A binder for this site on pyruvate synthase subunit PorC from Methanosarcina barkeri has to cover exposed hydrophobic side chains that lie among glutamates and arginines. The surface spans helices, a strand and several loops, and the difficulty is to bury its greasy parts without stranding the polar groups beside them. Every structure and effect described here is a prediction, with no binding measurement behind it.

Target sequence: MKEIRIHGRGGQGSVTAAEMLSVAAFEDGKFSQAFPAFGVERRGAPVQAFTRINNNPIRLRSQVYTPDYVIVQDATLLETVDVASGVKDDGIIIVNTTENPESLKLNTKARVMTVDATKVAMDIIGVPIVNTVLLGAFAGATGEINVESIQHAIRARFSGKVGEKNANAIQKAYKLIRGEEA

Starting minibinder, 71 residues: MKEVKIEEIDEAGFDEDDFRKAVESSGLDIDDISHVAFFPFRSERDGKDYFAVILYFRSNDSGLAIIARKR

Predicted starting complex, target first:
Amino acid sequence: MKEIRIHGRGGQGSVTAAEMLSVAAFEDGKFSQAFPAFGVERRGAPVQAFTRINNNPIRLRSQVYTPDYVIVQDATLLETVDVASGVKDDGIIIVNTTENPESLKLNTKARVMTVDATKVAMDIIGVPIVNTVLLGAFAGATGEINVESIQHAIRARFSGKVGEKNANAIQKAYKLIRGEEA
Amino acid sequence: MKEVKIEEIDEAGFDEDDFRKAVESSGLDIDDISHVAFFPFRSERDGKDYFAVILYFRSNDSGLAIIARKR
Repeated sequence: MKEIRIHGRGGQGSVTAAEMLSVAAFEDGKFSQAFPAFGVERRGAPVQAFTRINNNPIRLRSQVYTPDYVIVQDATLLETVDVASGVKDDGIIIVNTTENPESLKLNTKARVMTVDATKVAMDIIGVPIVNTVLLGAFAGATGEINVESIQHAIRARFSGKVGEKNANAIQKAYKLIRGEEA
Repeated sequence: MKEVKIEEIDEAGFDEDDFRKAVESSGLDIDDISHVAFFPFRSERDGKDYFAVILYFRSNDSGLAIIARKR
């Protein structure tokens, strides 16, 4: 079982990102769940979403307390939210930031990785919508889900040119976090 | 993405038996679900049509994502 926690702000599409991971996991022949944290989303407030991925059916309905992976959509959350809370020692934390991982000074044994997903979104999509872009970084950092399956899920969710721009940005973030592009 | 009440699942193009089984196999009670949000996709794995679904519960503002067959 692999568990993912997504940290964002209201309006950043954290639940949509969790859902797209779930569809991509299904395309990879796995079982999955995605769900928001309980509570009312308020624009700009900290929010969470979760994805579970497993090779067998998932019967759990509890919140994710000990994630394997964490995605942080907005680095300003690091000032007010313990995004590393409960993350496994062998886990990975991916942060959308221009800063180097070591400058973030997170209190964790998990591997901290960064990508400037905002710049990728601006360059390729034309708007600073990062939730889909960070899924490409997730695939590149973790290898849990094929990047092509994420692109397929995105094209199914967002038709036409919007879907293609998001798929291209996903591929760019995938390569960037792997060190395969500048 | 479309939204429908749980009572409207059949009209929305779900395979109703598959939907009930998908909900029950996730450890859920269909009577706890008020409405769903969903979009269609065709799986490249098997070539079949599905819905990606968020189930919303009557008891709180949370939801759970499942995959269900499109009729």

In the starting model, the binder's fourth strand pairs with the target through a backbone hydrogen bond from A65 to target A34. Binder F41, Y50 and I67 gather around target F26, while S43, E44 and R45 make polar contacts nearby. Each mutant is built on and compared with the best design so far, which I call the template. Target residues are always labeled as such.

The first mutant combines A52N and I54M in strand 3, where A52 only grazes target E19 and V23, and I54 rests against target E19. The pair is computed to be strongly favorable, and both replacements enter the template. N52 now hydrogen bonds to target E19 and packs against target V23, while M54 keeps the contact with the glutamate. Giving that carboxylate an amide partner plausibly outweighs a few packing contacts lost elsewhere, though the credit cannot be divided between the two replacements.

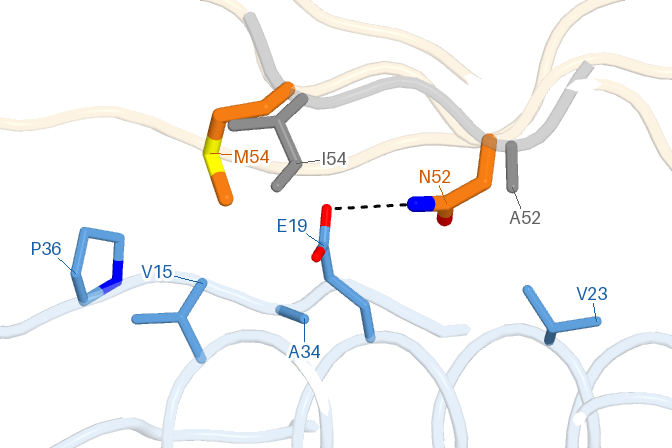
A52N and I54M near target V15, E19, V23, A34 and P36, with old side chains in gray, new ones in orange and target residues in blue. Dashes in these pictures mark polar contacts in a single prediction; the discussion ignores those that don't recur across predictions.

N60S changes a loop residue that just brushes target F38. It is computed to be slightly favorable and is carried forward. The serine has no steady contact with the target, but a backbone hydrogen bond from binder S25 to target R59 is regained. Any benefit is probably indirect.

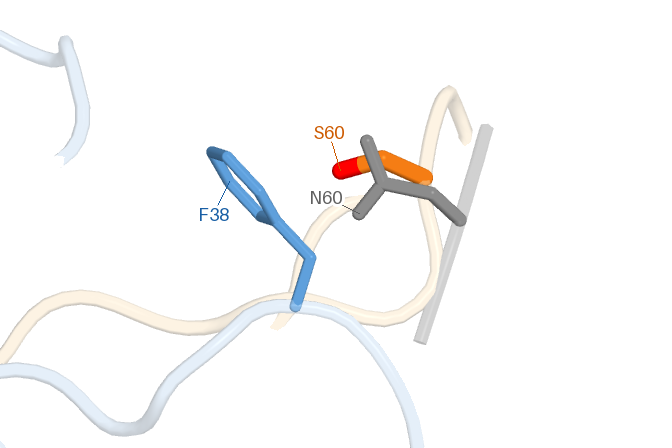
N60S beside target F38.

Next come S62W and A65Y together. Loop residue S62 lies against target F38, and A65 both packs on and pairs with target A34. This mutant is computed to be strongly unfavorable. W62 spreads over target F35, F38 and R61, and Y65 keeps the strand pairing while adding a hydrogen bond to target E19. However, binder S25 and R45 lose hydrogen bonds and F39 leaves target M20, which suggests that the added bulk buys local contacts at the expense of the overall fit.

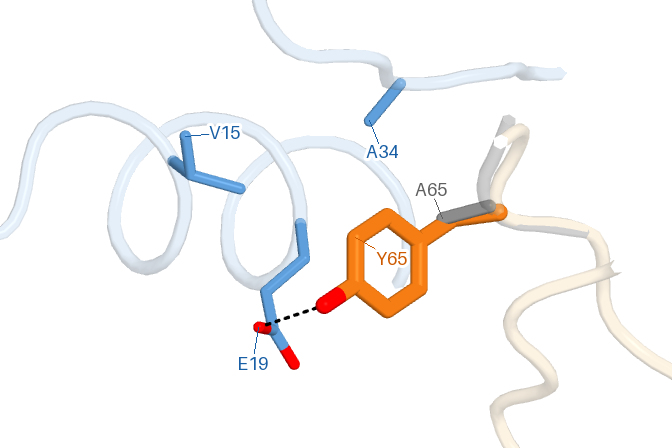
A65Y with target V15, E19 and A34.

M1G and M54Y alter the N-terminal methionine, which skims target E19 and R157, and the strand 3 methionine, which in the template lies on target E19 and P36. The combination is computed to be mildly unfavorable. G1 makes no lasting contact, Y54 retains only target P36, and the hydrogen bonds from N52 and S25 disappear. New contacts, including a hydrogen bond from S62 to target R61, may soften the loss.

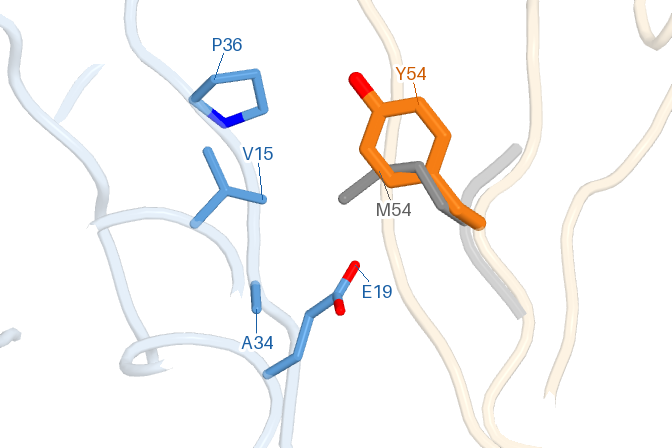
M54Y among target V15, E19, A34 and P36.

P40W replaces a strand 2 proline that hardly reaches target A156. The effect is computed to be highly unfavorable. No reliable pose emerges, so there are no new contacts to interpret. The indole may not fit, or the proline may help position its neighbors F39 and F41.

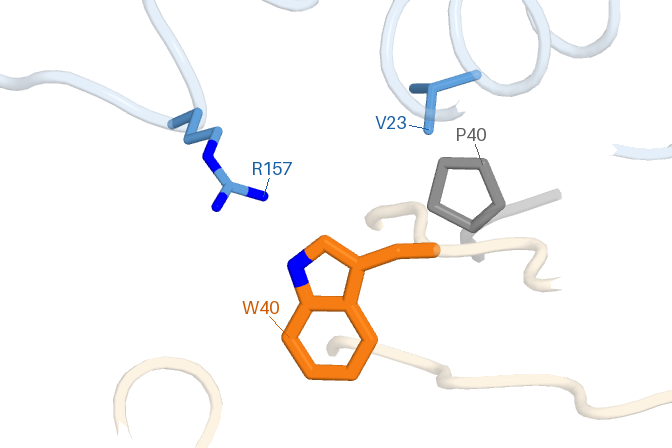
P40W near target V23 and R157, with the old binder superposed on the new pose.

Farther along strand 2, S43Y replaces a serine that hydrogen bonds to target E27. This too is computed to be very unfavorable, and the binder cannot be placed with confidence. Tyrosine keeps a hydroxyl but carries it much farther from the backbone, probably too far for the same interaction.

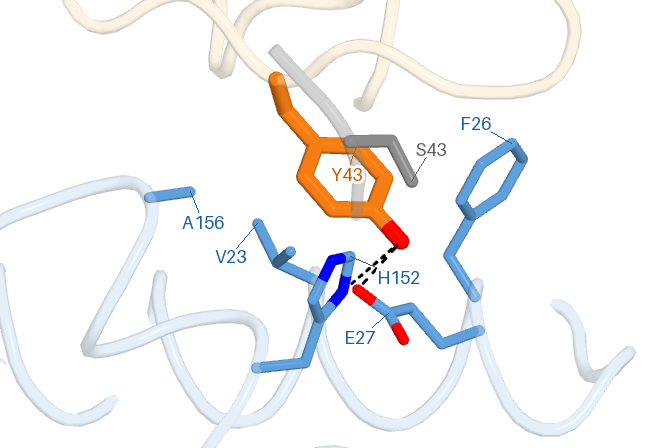
S43Y with target V23, F26, E27, H152 and A156, the old binder overlaid on the new pose.

R45N and S62L change two loops. R45 hydrogen bonds to the backbone of target F26, makes a backbone hydrogen bond to target E27 and touches target G29, while S62 sits on target F38. Together the replacements are computed to be strongly unfavorable. N45 makes just a hydrogen bond to the backbone of target E27, and L62 contacts target F35 and F38. The N52 bond to target E19 is among the losses elsewhere. Either shorter reach at 45 or extra bulk at 62 could be responsible.

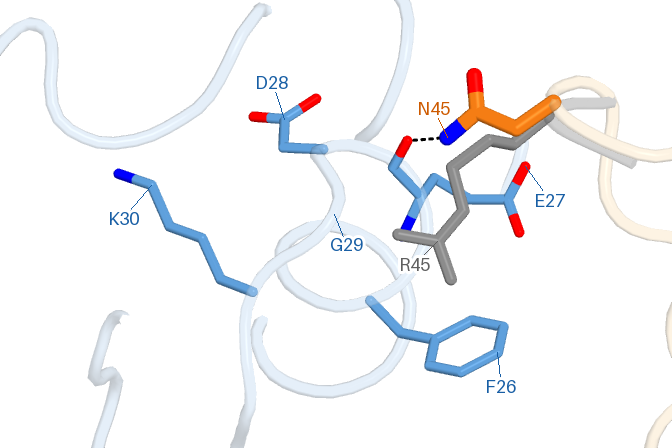
R45N alongside target F26, E27, D28, G29 and K30.

Another mutant pairs L55A, at a strand 3 position with no steady target contact, with A65K, at the residue paired with target A34. It is computed to be unfavorable by a wide margin and gives no trustworthy pose. Trimming the leucine might weaken the binder's own fold, and lysine might crowd the strand pairing, but neither idea is tested alone.

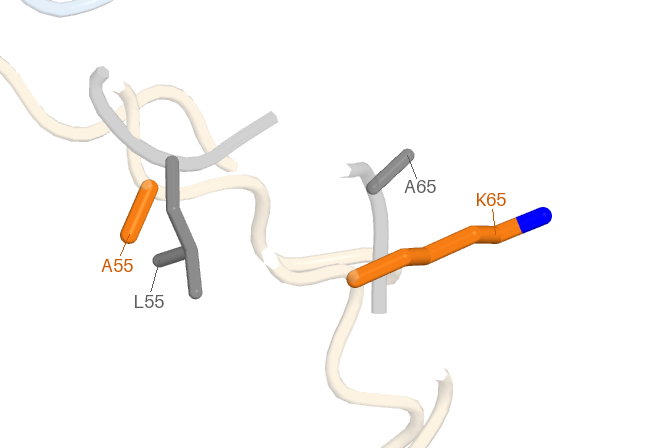
A65K and L55A, with the old binder laid over the new pose and no target residue near enough to draw.

G27Q and R42S involve a loop glycine at the fringe of target R59 and a strand 2 arginine whose backbone hydrogen bonds to target H152. The result is computed to be unfavorable. S42 keeps that bond, Q27 only grazes target R59 and R61, and some packing is even gained elsewhere. The contacts do not explain this outcome.

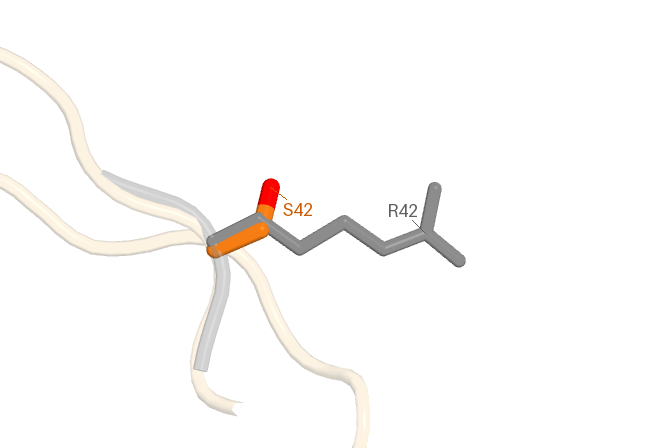
R42S, with no target residue within drawing range.

R42Y is combined with I67L, so the arginine bonded through its backbone to target H152 changes along with the strand 4 isoleucine on target F26. These replacements are computed to be strongly unfavorable. Both new residues keep the old contacts, but F41 moves off target F26 toward target E27, H152 and A156. Hydrogen bonds from E44 to target H152 and from N52 to target E19 are also lost. Disturbed packing around the target phenylalanine is a plausible cause, and either replacement could trigger it.

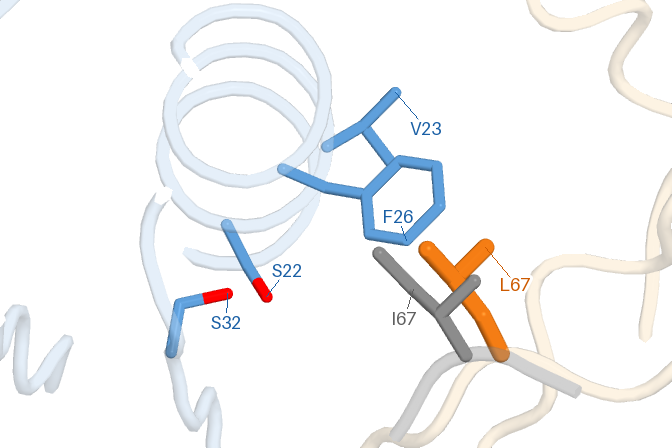
I67L with target S22, V23, F26 and S32.

M54K changes only the methionine lying across target E19 and P36. On its own, it is computed to be highly unfavorable. One might expect a salt bridge, yet the lysine scarcely meets target V15 and E19, and N52 and S25 lose their hydrogen bonds. The likely problem is that nonpolar packing has been exchanged for a charge that finds no good partner.

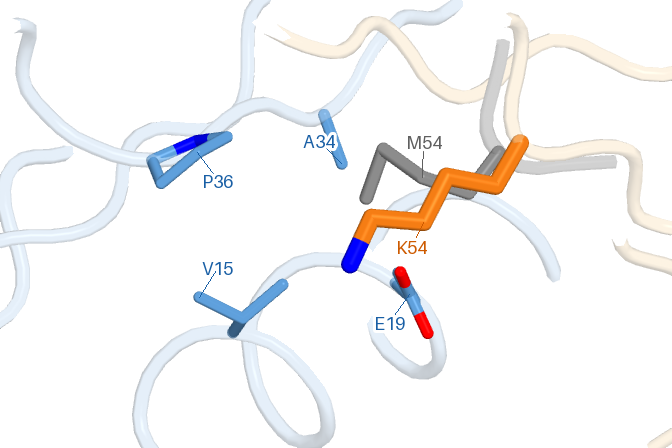
M54K near target V15, E19, A34 and P36.

I67W enlarges the strand 4 residue that rests on target F26. The replacement is computed to be very unfavorable. Tryptophan reaches target F26, K30 and F31, but the pose shifts. Binder M1 picks up contacts, while S25, L28 and F39 lose theirs with target R59, R61 and M20, respectively. Apparently the ring can be accommodated only by moving the binder.

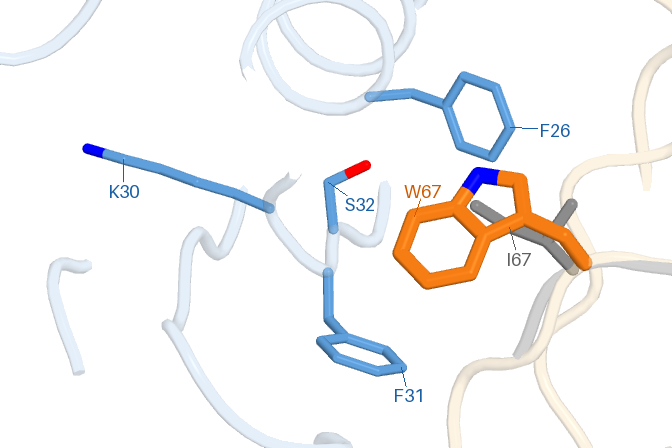
I67W with target F26, K30, F31 and S32, the old binder superposed on the new pose.

G63A adds a methyl group in strand 4, where glycine makes only glancing contact with target F35 and P36. This is computed to be slightly favorable, and A63 joins the template. The alanine packs against target P36 with the other contacts preserved, so it probably fills a small gap. It may also steady the strand.

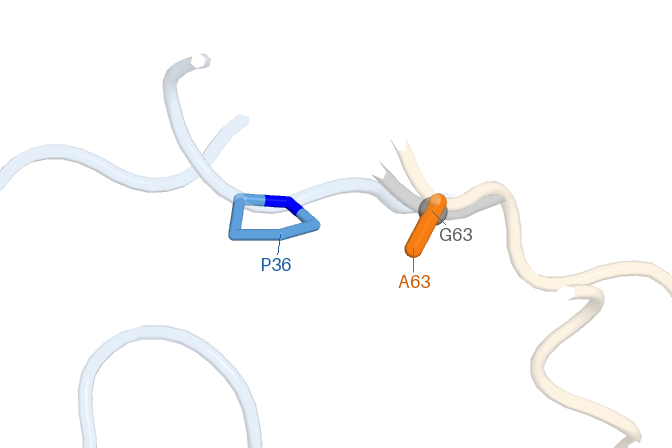
G63A next to target P36.

N52H and M54L return to strand 3, where N52 bonds to target E19 and touches target V23, and M54 covers target E19 and P36. The double replacement is computed to be strongly unfavorable. H52 packs on target E19 and V23 without the hydrogen bond, and L54 only just reaches the glutamate. Both polar geometry and side-chain reach seem to suffer, in unknown proportions.

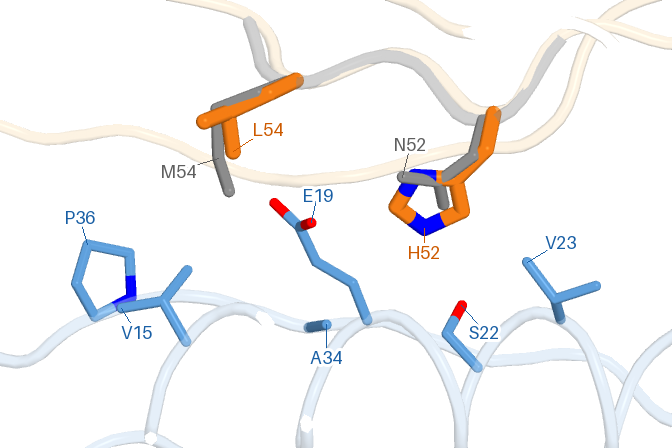
N52H and M54L with target V15, E19, S22, V23, A34 and P36.

S62G removes the loop side chain that leans on target F38. The change is computed to be essentially neutral, so the template keeps serine. Glycine has little contact with that ring, and the S25 hydrogen bond and M54 packing on target P36 drop out. Those contacts appear dispensable in this setting.

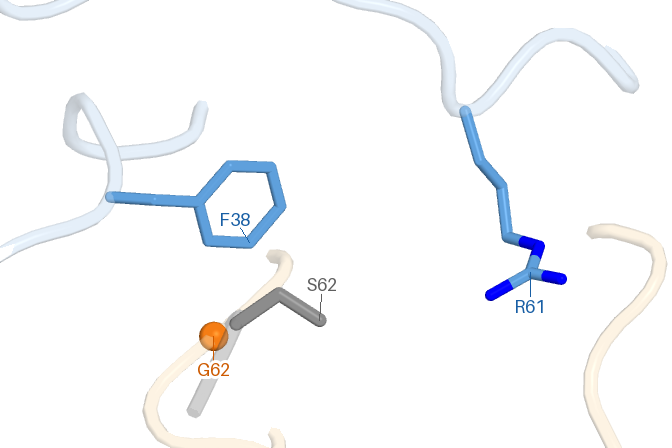
S62G near target F38 and R61.

The best design overall carries A52N, I54M, N60S and G63A. Relative to the start, that set is computed to be strongly favorable, and the interface is predicted with confidence.

Final sequence: MKEVKIEEIDEAGFDEDDFRKAVESSGLDIDDISHVAFFPFRSERDGKDYFNVMLYFRSSDSALAIIARKR

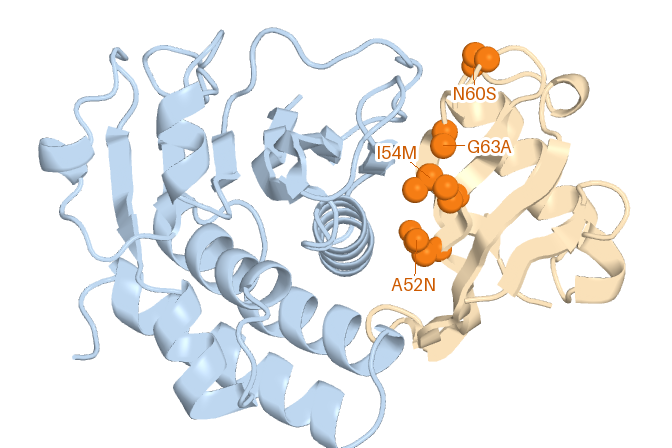
The whole final complex, with the target in pale blue, the binder in pale orange and side chains that differ from the start as orange spheres.

The predictions favor a binder that pairs its backbone with target A34 through a small residue at 65, with L64 against target Q33 and F35 and an alanine at 63 on target P36. Binder F41, Y50 and I67 surround target F26, and F39 covers target M20 and R157. Along the polar edge, P40 is best retained, with a short hydroxyl at 43 for target E27, E44 for target H152 and a long arginine at 45 for the target backbone.

Opposite target E19, the preferred combination is a neutral amide at 52 and a flexible, nonpolar methionine at 54. The N52 hydrogen bond vanishes in many unfavorable mutants, although the penalty ranges from slight to large. The predictions argue against lysine at 54 and large aromatics at 40, 43 and 67. Bulk at 62 and 65 also looks risky, on the weaker evidence of paired replacements. Modest side chains that preserve the pose generally fare better here than large ones that add contacts locally and break them elsewhere.